# Shaping a minibinder for an archaeal putative zinc protease domain

The target is a putative ATP-dependent zinc protease domain-containing protein from Archaea.

Target sequence: MESNKITIGLIETIKIKDKEIKAKIDTGSDGSSIDINLAAELKLGPILDTKKYRSSHGNTTRPLVEAEIIFKNKNFKVNFNIIDRTNLKYQILIGKNILKKGFLIDPSRE

The starting design is a helical minibinder of 68 residues: MSEERRELLRRIREAVGGDEAAYERAVRRMERTPGMEEALMELASAAPLRPMMELLLASEEAEEEEEQ

Co-folded model of the target and the binder:
Amino acid sequence: MESNKITIGLIETIKIKDKEIKAKIDTGSDGSSIDINLAAELKLGPILDTKKYRSSHGNTTRPLVEAEIIFKNKNFKVNFNIIDRTNLKYQILIGKNILKKGFLIDPSRE
Amino acid sequence: MSEERRELLRRIREAVGGDEAAYERAVRRMERTPGMEEALMELASAAPLRPMMELLLASEEAEEEEEQ
Repeated sequence: MESNKITIGLIETIKIKDKEIKAKIDTGSDGSSIDINLAAELKLGPILDTKKYRSSHGNTTRPLVEAEIIFKNKNFKVNFNIIDRTNLKYQILIGKNILKKGFLIDPSRE
Repeated sequence: MSEERRELLRRIREAVGGDEAAYERAVRRMERTPGMEEALMELASAAPLRPMMELLLASEEAEEEEEQ
């Protein structure tokens, strides 16, 4: 391990639209997602595309938005799929589309 | 047209408060974005559509401003 990778935990804070929001770190997801109500509150957009997601629970088609975030003092352009996460503890999920960009995950960190 | 599509269109009109111009813009955006109708049907089954209509309408406004 010789790269300048940043070690993170399972819950991290990101900044998006000048707001600090806790996000769940999920190595099991290829992409990142955001709750529909939070996306609207933050006025994310434009929505230019959709993507189909496959899981053991079936297929879904979800809208995509691109947004800039600040995470660990770095700027990222992130594609977020939009889904209803109203009943979940974290409204933002950060997946492998970001985690592959120089992060190591330590599950003992929260 | 299918019953599911009729219900979706009714939900979209309700979500924009009956504003016919907003309704037409939202439907146009939905129709020109592949997969969006399916995505909206799935979102409508779990949540109100108003937040999604706000996002769709914001996208259309941005495109119009850039053309001027």

The site on the target combines a helix bearing I36, N37, A39 and A40, a loop from K43 to I47, strand residues including D49, T50, T60, T61, P63 and I82, and a further loop carrying D84. Every structure and outcome described here is a prediction, and none rests on a binding measurement.

Each candidate is made from the parent, meaning the best design so far, and compared with it. Mutations are always in the binder, and target residues are identified as such.

## 1. M36T and A39T

Problem: What happens when M36T and A39T place two threonines in helix 3?

Solution: The modelled interface deteriorates sharply, and the parent stays. In the parent, M36 lies against target T50 and P63, and A39 against target T61, R62 and P63. The candidate cannot be placed reliably. Threonine is shorter than methionine, bulkier than alanine and more polar than both, so either mutation could spoil the fit.

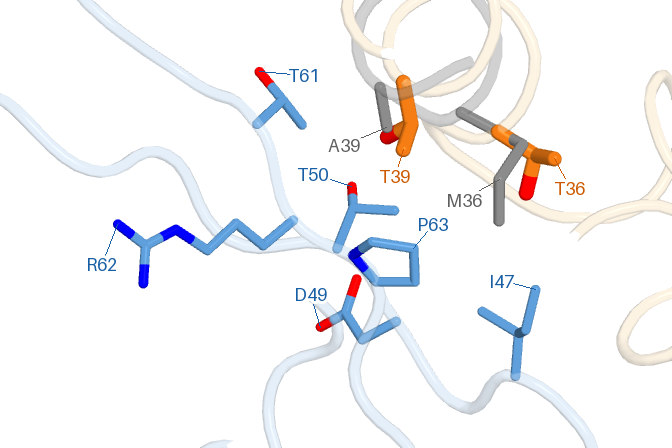
A39T and M36T, with old side chains in gray, new ones in orange, and target residues including T50, T61 and P63 in blue. These views use one predicted model apiece and draw its polar contacts as dashes; a bond that most other predictions lack is treated as absent in the text.

## 2. A39E and P48K

Problem: How does the design respond to two new charges, A39E in helix 3 and P48K in helix 4?

Solution: The pair is predicted to be severely damaging and is dropped. P48 only grazes target I36, whereas A39 sits close against the target strand from T61 to P63. Glutamate may be too large and too costly to bury there, though the candidate yields no dependable pose to confirm this.

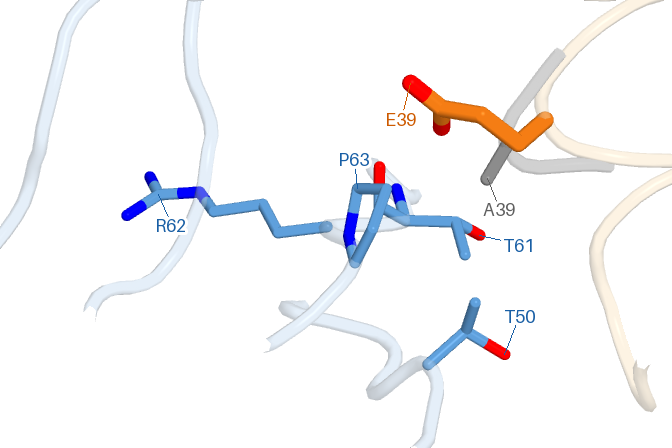
A39E beside target T50, T61, R62 and P63.

## 3. L43M and L55S

Problem: What follows from L43M, in the loop after helix 3, together with L55S in helix 4?

Solution: The candidate underperforms in silico and is set aside. Both leucines make nonpolar contacts in the parent, L43 with target I36, P63 and I83, and L55 with target A39, A40, L44 and I47. The new placement is uncertain. Methionine keeps much of leucine's character, which makes the small, polar serine the likelier cause.

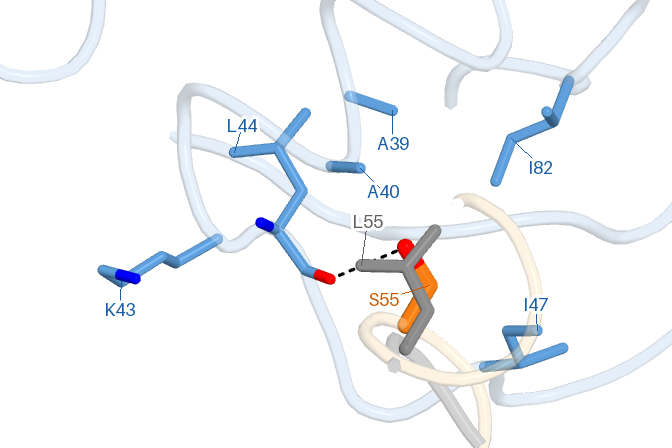
L55S with target A39, A40, L44 and I47.

## 4. E42I and L55K

Problem: E42I removes a charge from helix 3 and L55K adds one to helix 4. How does this exchange fare?

Solution: It is far inferior by the score, so the parent stands. E42 rests against target T60 and hydrogen-bonds to the backbone of target T61, a bond that isoleucine's side chain cannot make. Lysine, meanwhile, brings a charge to the nonpolar patch that L55 covers. Either could explain why no convincing complex emerges.

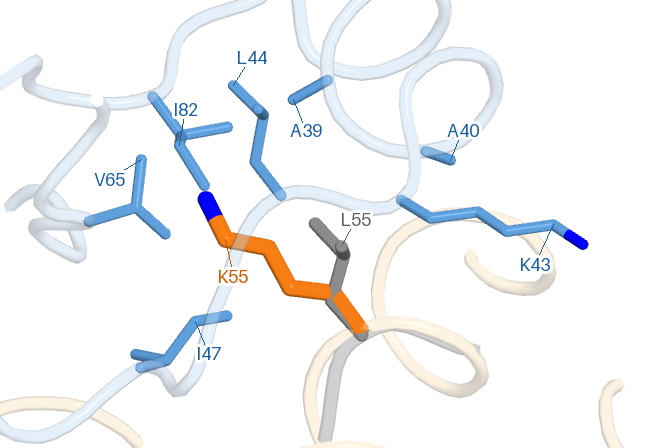
L55K, laid onto the parent's pose, near target A39, A40, L44 and I47.

## 5. G35L and A39K

Problem: What is the effect of enlarging two small residues, with G35L in the loop before helix 3 and A39K within that helix?

Solution: The candidate underperforms badly in silico and is discarded. G35 only skims target T50 and T61, while A39 fits against target T61, R62 and P63. With the mutations, the binder finds no well-defined position. Lysine may crowd the strand, and losing glycine may also strain the loop.

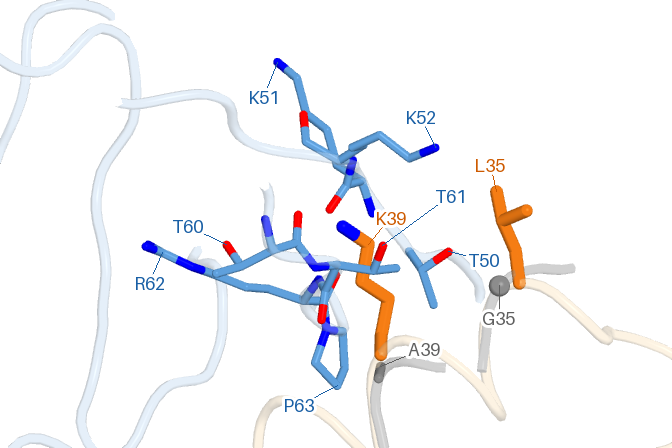
A39K and G35L, superimposed on the parent's pose, with target T50, T61, R62 and P63.

## 6. L56A

Problem: Does it matter if L56A alone shortens a side chain in helix 4?

Solution: The mutation is predicted to be damaging, and leucine is retained. L56 has only marginal contact with target I47, yet the pose becomes unreliable without it. The contacts do not explain this; perhaps leucine supports the binder's own fold.

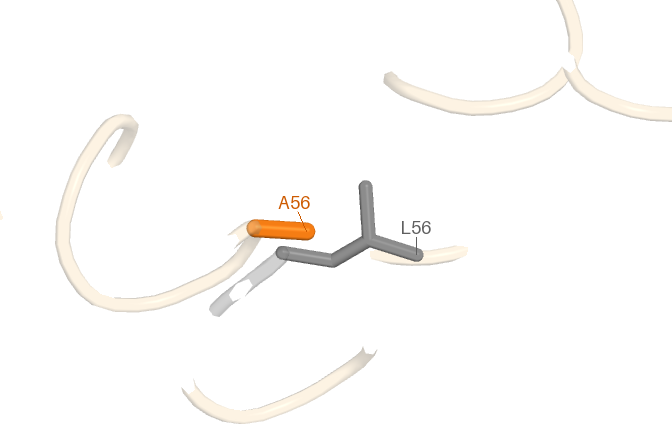
L56A, with no target residue near enough to be drawn.

## 7. M36N and L43G

Problem: How does the binder fare with M36N in helix 3 and L43G in the following loop?

Solution: The modelled interface deteriorates greatly, and neither mutation is kept. M36 and L43 both meet target P63 in the parent, with M36 also reaching target T50 and L43 target I36 and I83. Polar asparagine and glycine, which has no side chain, probably leave that surface poorly covered, though the candidate's own contacts cannot be trusted.

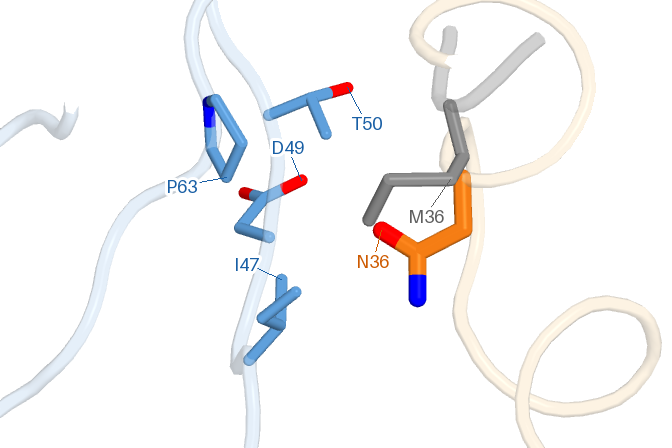
M36N among target I47, D49, T50 and P63.

## 8. M52S and L56H

Problem: What do M52S and L56H, one turn apart in helix 4, do together?

Solution: They are predicted to be highly damaging, leaving the parent in place. M52 spans target I36, I47 and P63, and L56 brushes target I47. No clear binding mode survives. Serine seems too short and polar to fill that hydrophobic space, but candidate 6 shows that changing L56 can be costly by itself.

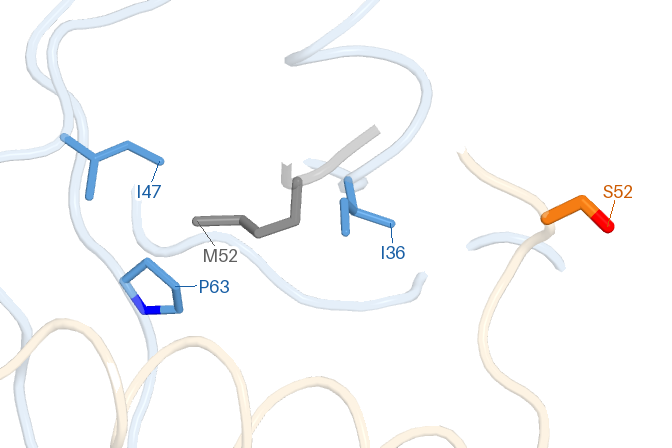
M52S, overlaid on the parent's pose, with target I36, I47 and P63.

## 9. A58E and E60T

Problem: What comes of A58E and E60T in the loop after helix 4?

Solution: The modelled interface improves, and this candidate becomes the parent. A58 has no consistent target contact, but E58 lies along target K43, G45 and P46 and hydrogen-bonds to the backbone of target G45. In exchange, S59 loses its contact with target P46 and its bond to the backbone of target I47. Position 60 makes no lasting contact in either form. Glutamate's reach and its charge near a lysine plausibly explain the gain, although A58E is not tested alone.

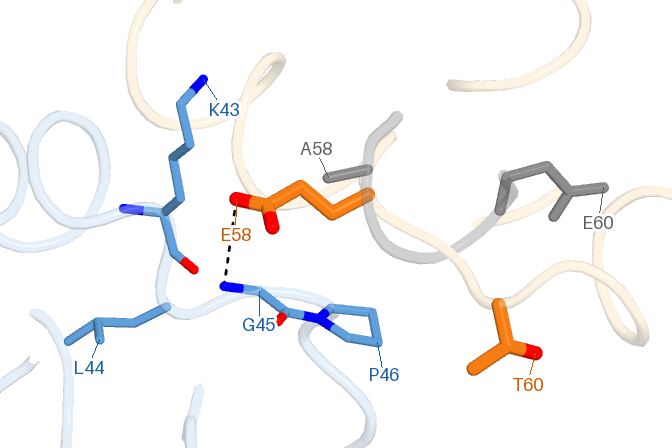
A58E and E60T with target K43, L44, G45 and P46.

## 10. P48L and P51A

Problem: How does replacing two prolines in helix 4, through P48L and P51A, affect the design?

Solution: The candidate outperforms its parent in silico, and both mutations carry forward. Where P48 has no persistent contact, L48 reaches target I36 and D84. A51 keeps proline's contact with target N37 but not with target I36. Elsewhere, L55 gains target I82, while binder A39, A47 and M52 lose target R62, D84 and I47, respectively. Leucine's nonpolar surface may help, as may a more regular helix, since proline lacks a backbone hydrogen-bond donor.

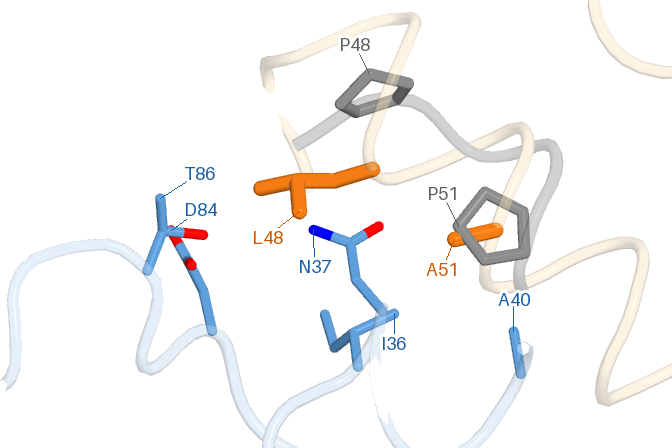
P51A and P48L near target I36, N37 and D84.

## 11. T33M and M36S

Problem: What results from T33M, in the loop before helix 3, combined with M36S?

Solution: By the score this candidate is much inferior, and it goes no further. In the parent, T33 touches target D49, and M36 nestles among target I47, T50 and P63. The new complex is too uncertain to read. As in candidates 1 and 7, a shorter polar residue at position 36 accompanies a large loss, which suggests that methionine matters without isolating its role.

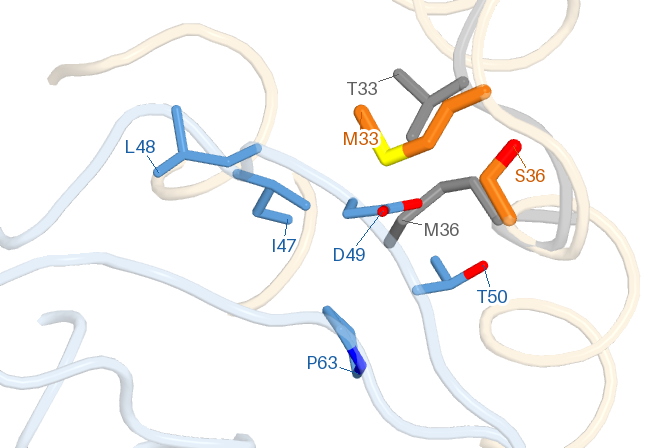
T33M and M36S beside target I47, D49, T50 and P63.

## 12. T33I

Problem: What does T33I do on its own in that loop?

Solution: It is predicted to be advantageous and joins the parent. I33 preserves the contact with target D49 and adds one with target I47. Isoleucine branches as threonine does, but has an ethyl group in place of the hydroxyl, which probably suits the neighboring target isoleucine.

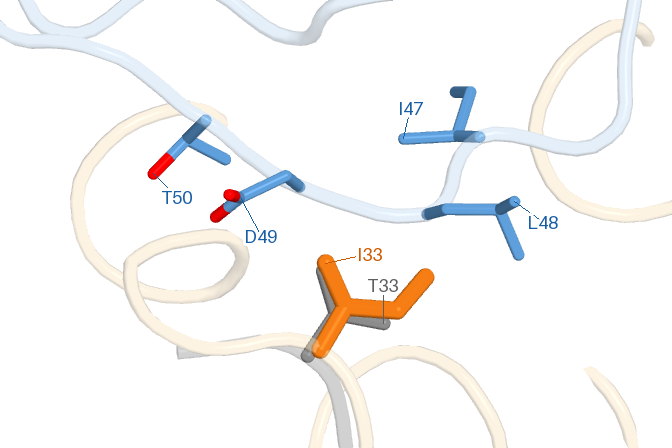
T33I with target I47, L48, D49 and T50.

## 13. P34N and E58I

Problem: How do two mutations in separate loops, P34N and E58I, turn out?

Solution: The modelled interface deteriorates steeply, and both are rejected. The backbone of P34 hydrogen-bonds to target T50, and E58 leans on target K43. The candidate has no credible pose. Proline's rigidity may hold its backbone ready for that bond, and isoleucine gives up any attraction to the lysine, so either mutation may be responsible.

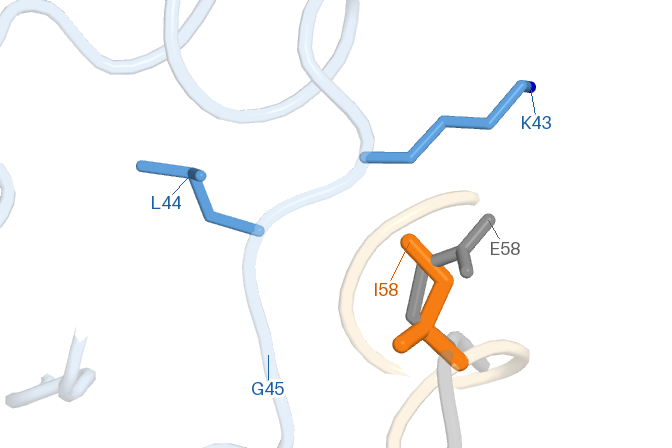
E58I next to target K43, L44 and G45.

## 14. E31D and L55V

Problem: E31D in helix 2 and L55V in helix 4 each remove one carbon. What is the result?

Solution: The candidate is superior by the score and takes over as parent. Position 31 has no regular contact before or after. V55 keeps target A39 and A40, trading target L44 and I82 for I47. Nearby, M52 gains target I82, E54 gains target A40, and L56 gains target I47. Helix 4 seems to settle differently around valine, although a contribution from E31D cannot be excluded.

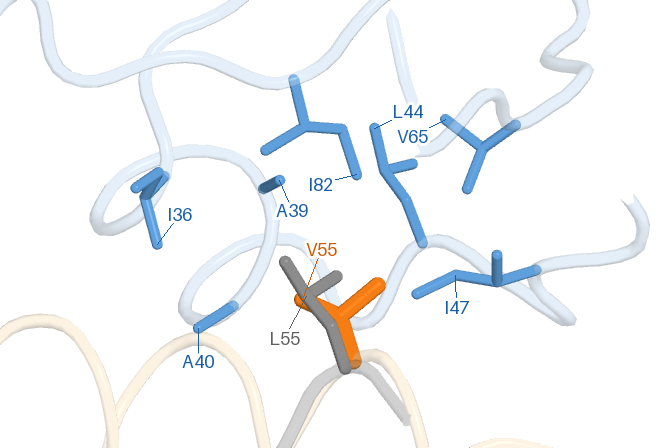
L55V among target A39, A40, L44, I47 and I82.

## 15. L43F and E54D

Problem: What happens with L43F in the loop after helix 3 and E54D in helix 4?

Solution: This pair underperforms in silico and is not adopted. F43 keeps leucine's contact with target I36 and adds target P63, and M52 gains target I47. However, the shorter D54 scarcely reaches target A40, E42 loses its contact and backbone bond with target T61, and binder L48 leaves target I36. The aromatic ring may win its new contact by displacing its neighbors.

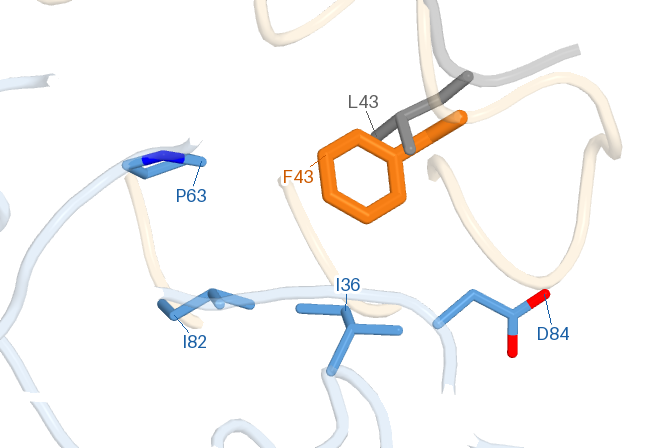
L43F with target I36, P63, I82 and D84.

## 16. A39L

Problem: How does a larger nonpolar side chain in helix 3, from A39L alone, compare with the parent?

Solution: A39L is predicted to be very damaging, so alanine remains. Binder A39 sits against target T61 and P63, whereas L39 meets target A40 and I47 in a different pose. Leucine apparently cannot fit where alanine does. A size limit would also account for the losses with threonine, glutamate and lysine here.

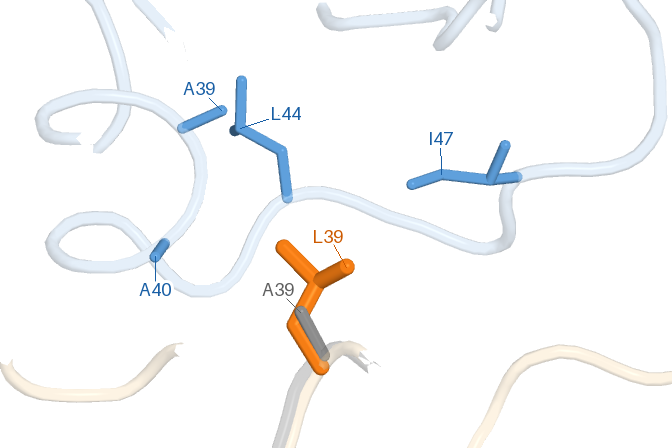
A39L, with the parent laid onto the new pose, near target A39, A40, L44 and I47.

## 17. E58Q and E63F

Problem: What is the effect of removing two negative charges, by E58Q in the loop after helix 4 and E63F in helix 5?

Solution: The mutations are predicted to be tolerated, leaving the result about the same, and the parent is kept. Q58 retains target K43 and G45 but loses target L44. F63, like the glutamate it replaces, only skirts the target around P46 and L48. The charge at position 58 thus appears dispensable when a similar polar side chain takes its place.

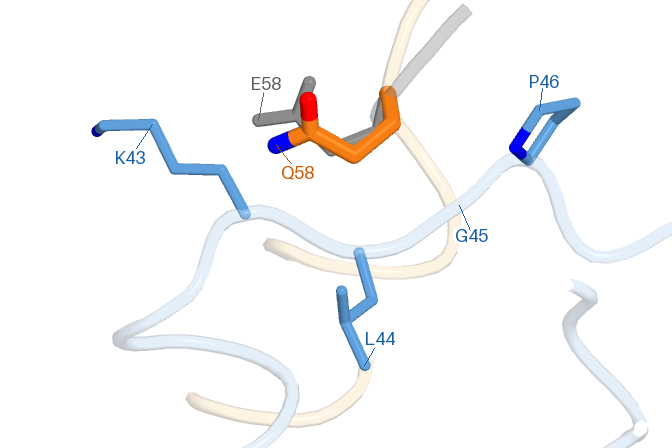
E58Q alongside target K43, L44, G45 and P46.

## 18. V55I

Problem: What does one extra carbon, from V55I, do in helix 4?

Solution: The candidate performs about as well as the parent in silico and does not replace it. I55 keeps valine's contacts with target A39, A40 and I47 and adds target I82. The patch seems to accept either branched side chain, and the extra contact brings no evident benefit.

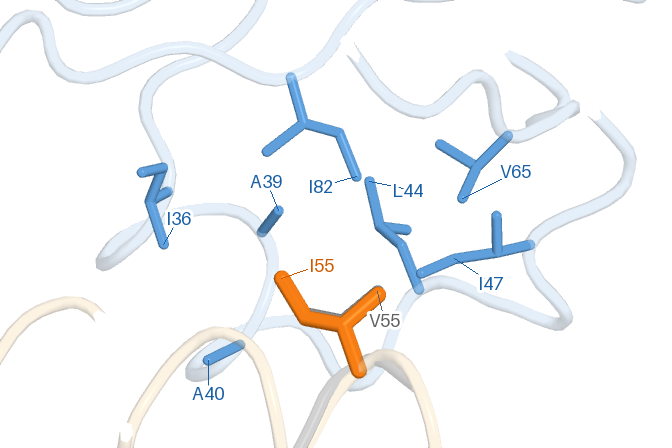
V55I with target A39, A40, I47 and I82.

## The resulting design

The best design overall is candidate 14, which is far superior to the start by the score and has a confidently predicted interface. It carries E31D, T33I, P48L, P51A, L55V, A58E and E60T.

Final sequence: MSEERRELLRRIREAVGGDEAAYERAVRRMDRIPGMEEALMELASAALLRAMMEVLLESTEAEEEEEQ

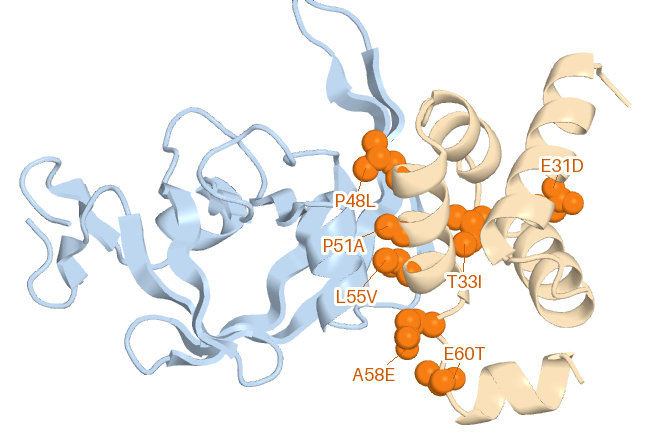
The whole final complex, with the target in pale blue, the binder in pale orange and side chains that differ from the start as orange spheres.

## What this target wants from a binder

The predictions favor nonpolar cover over target I36, I47, P63 and I82, supplied by binder I33, M36, L43, L48, M52 and L56. At position 55, facing target A39, A40 and I47, valine and isoleucine do about equally well. Binder position 39 favors alanine over every larger residue tried, apparently because it lies so close to target T61 and P63.

Around this core, the favored models keep hydrogen bonds from the P34 backbone to target T50 and from E38 and E42 to target T61. A51 and E54 meet target N37 and A40, and a long polar side chain at position 58, glutamate or glutamine, follows the target loop at K43 and G45.

The predictions argue most directly against enlarging binder A39 or trimming L56 to alanine. Paired mutations also caution against polar or charged residues at positions 36, 52 and 55, glycine or phenylalanine at 43, and replacing P34 or E42. In these models, a new contact has to be weighed against those it displaces.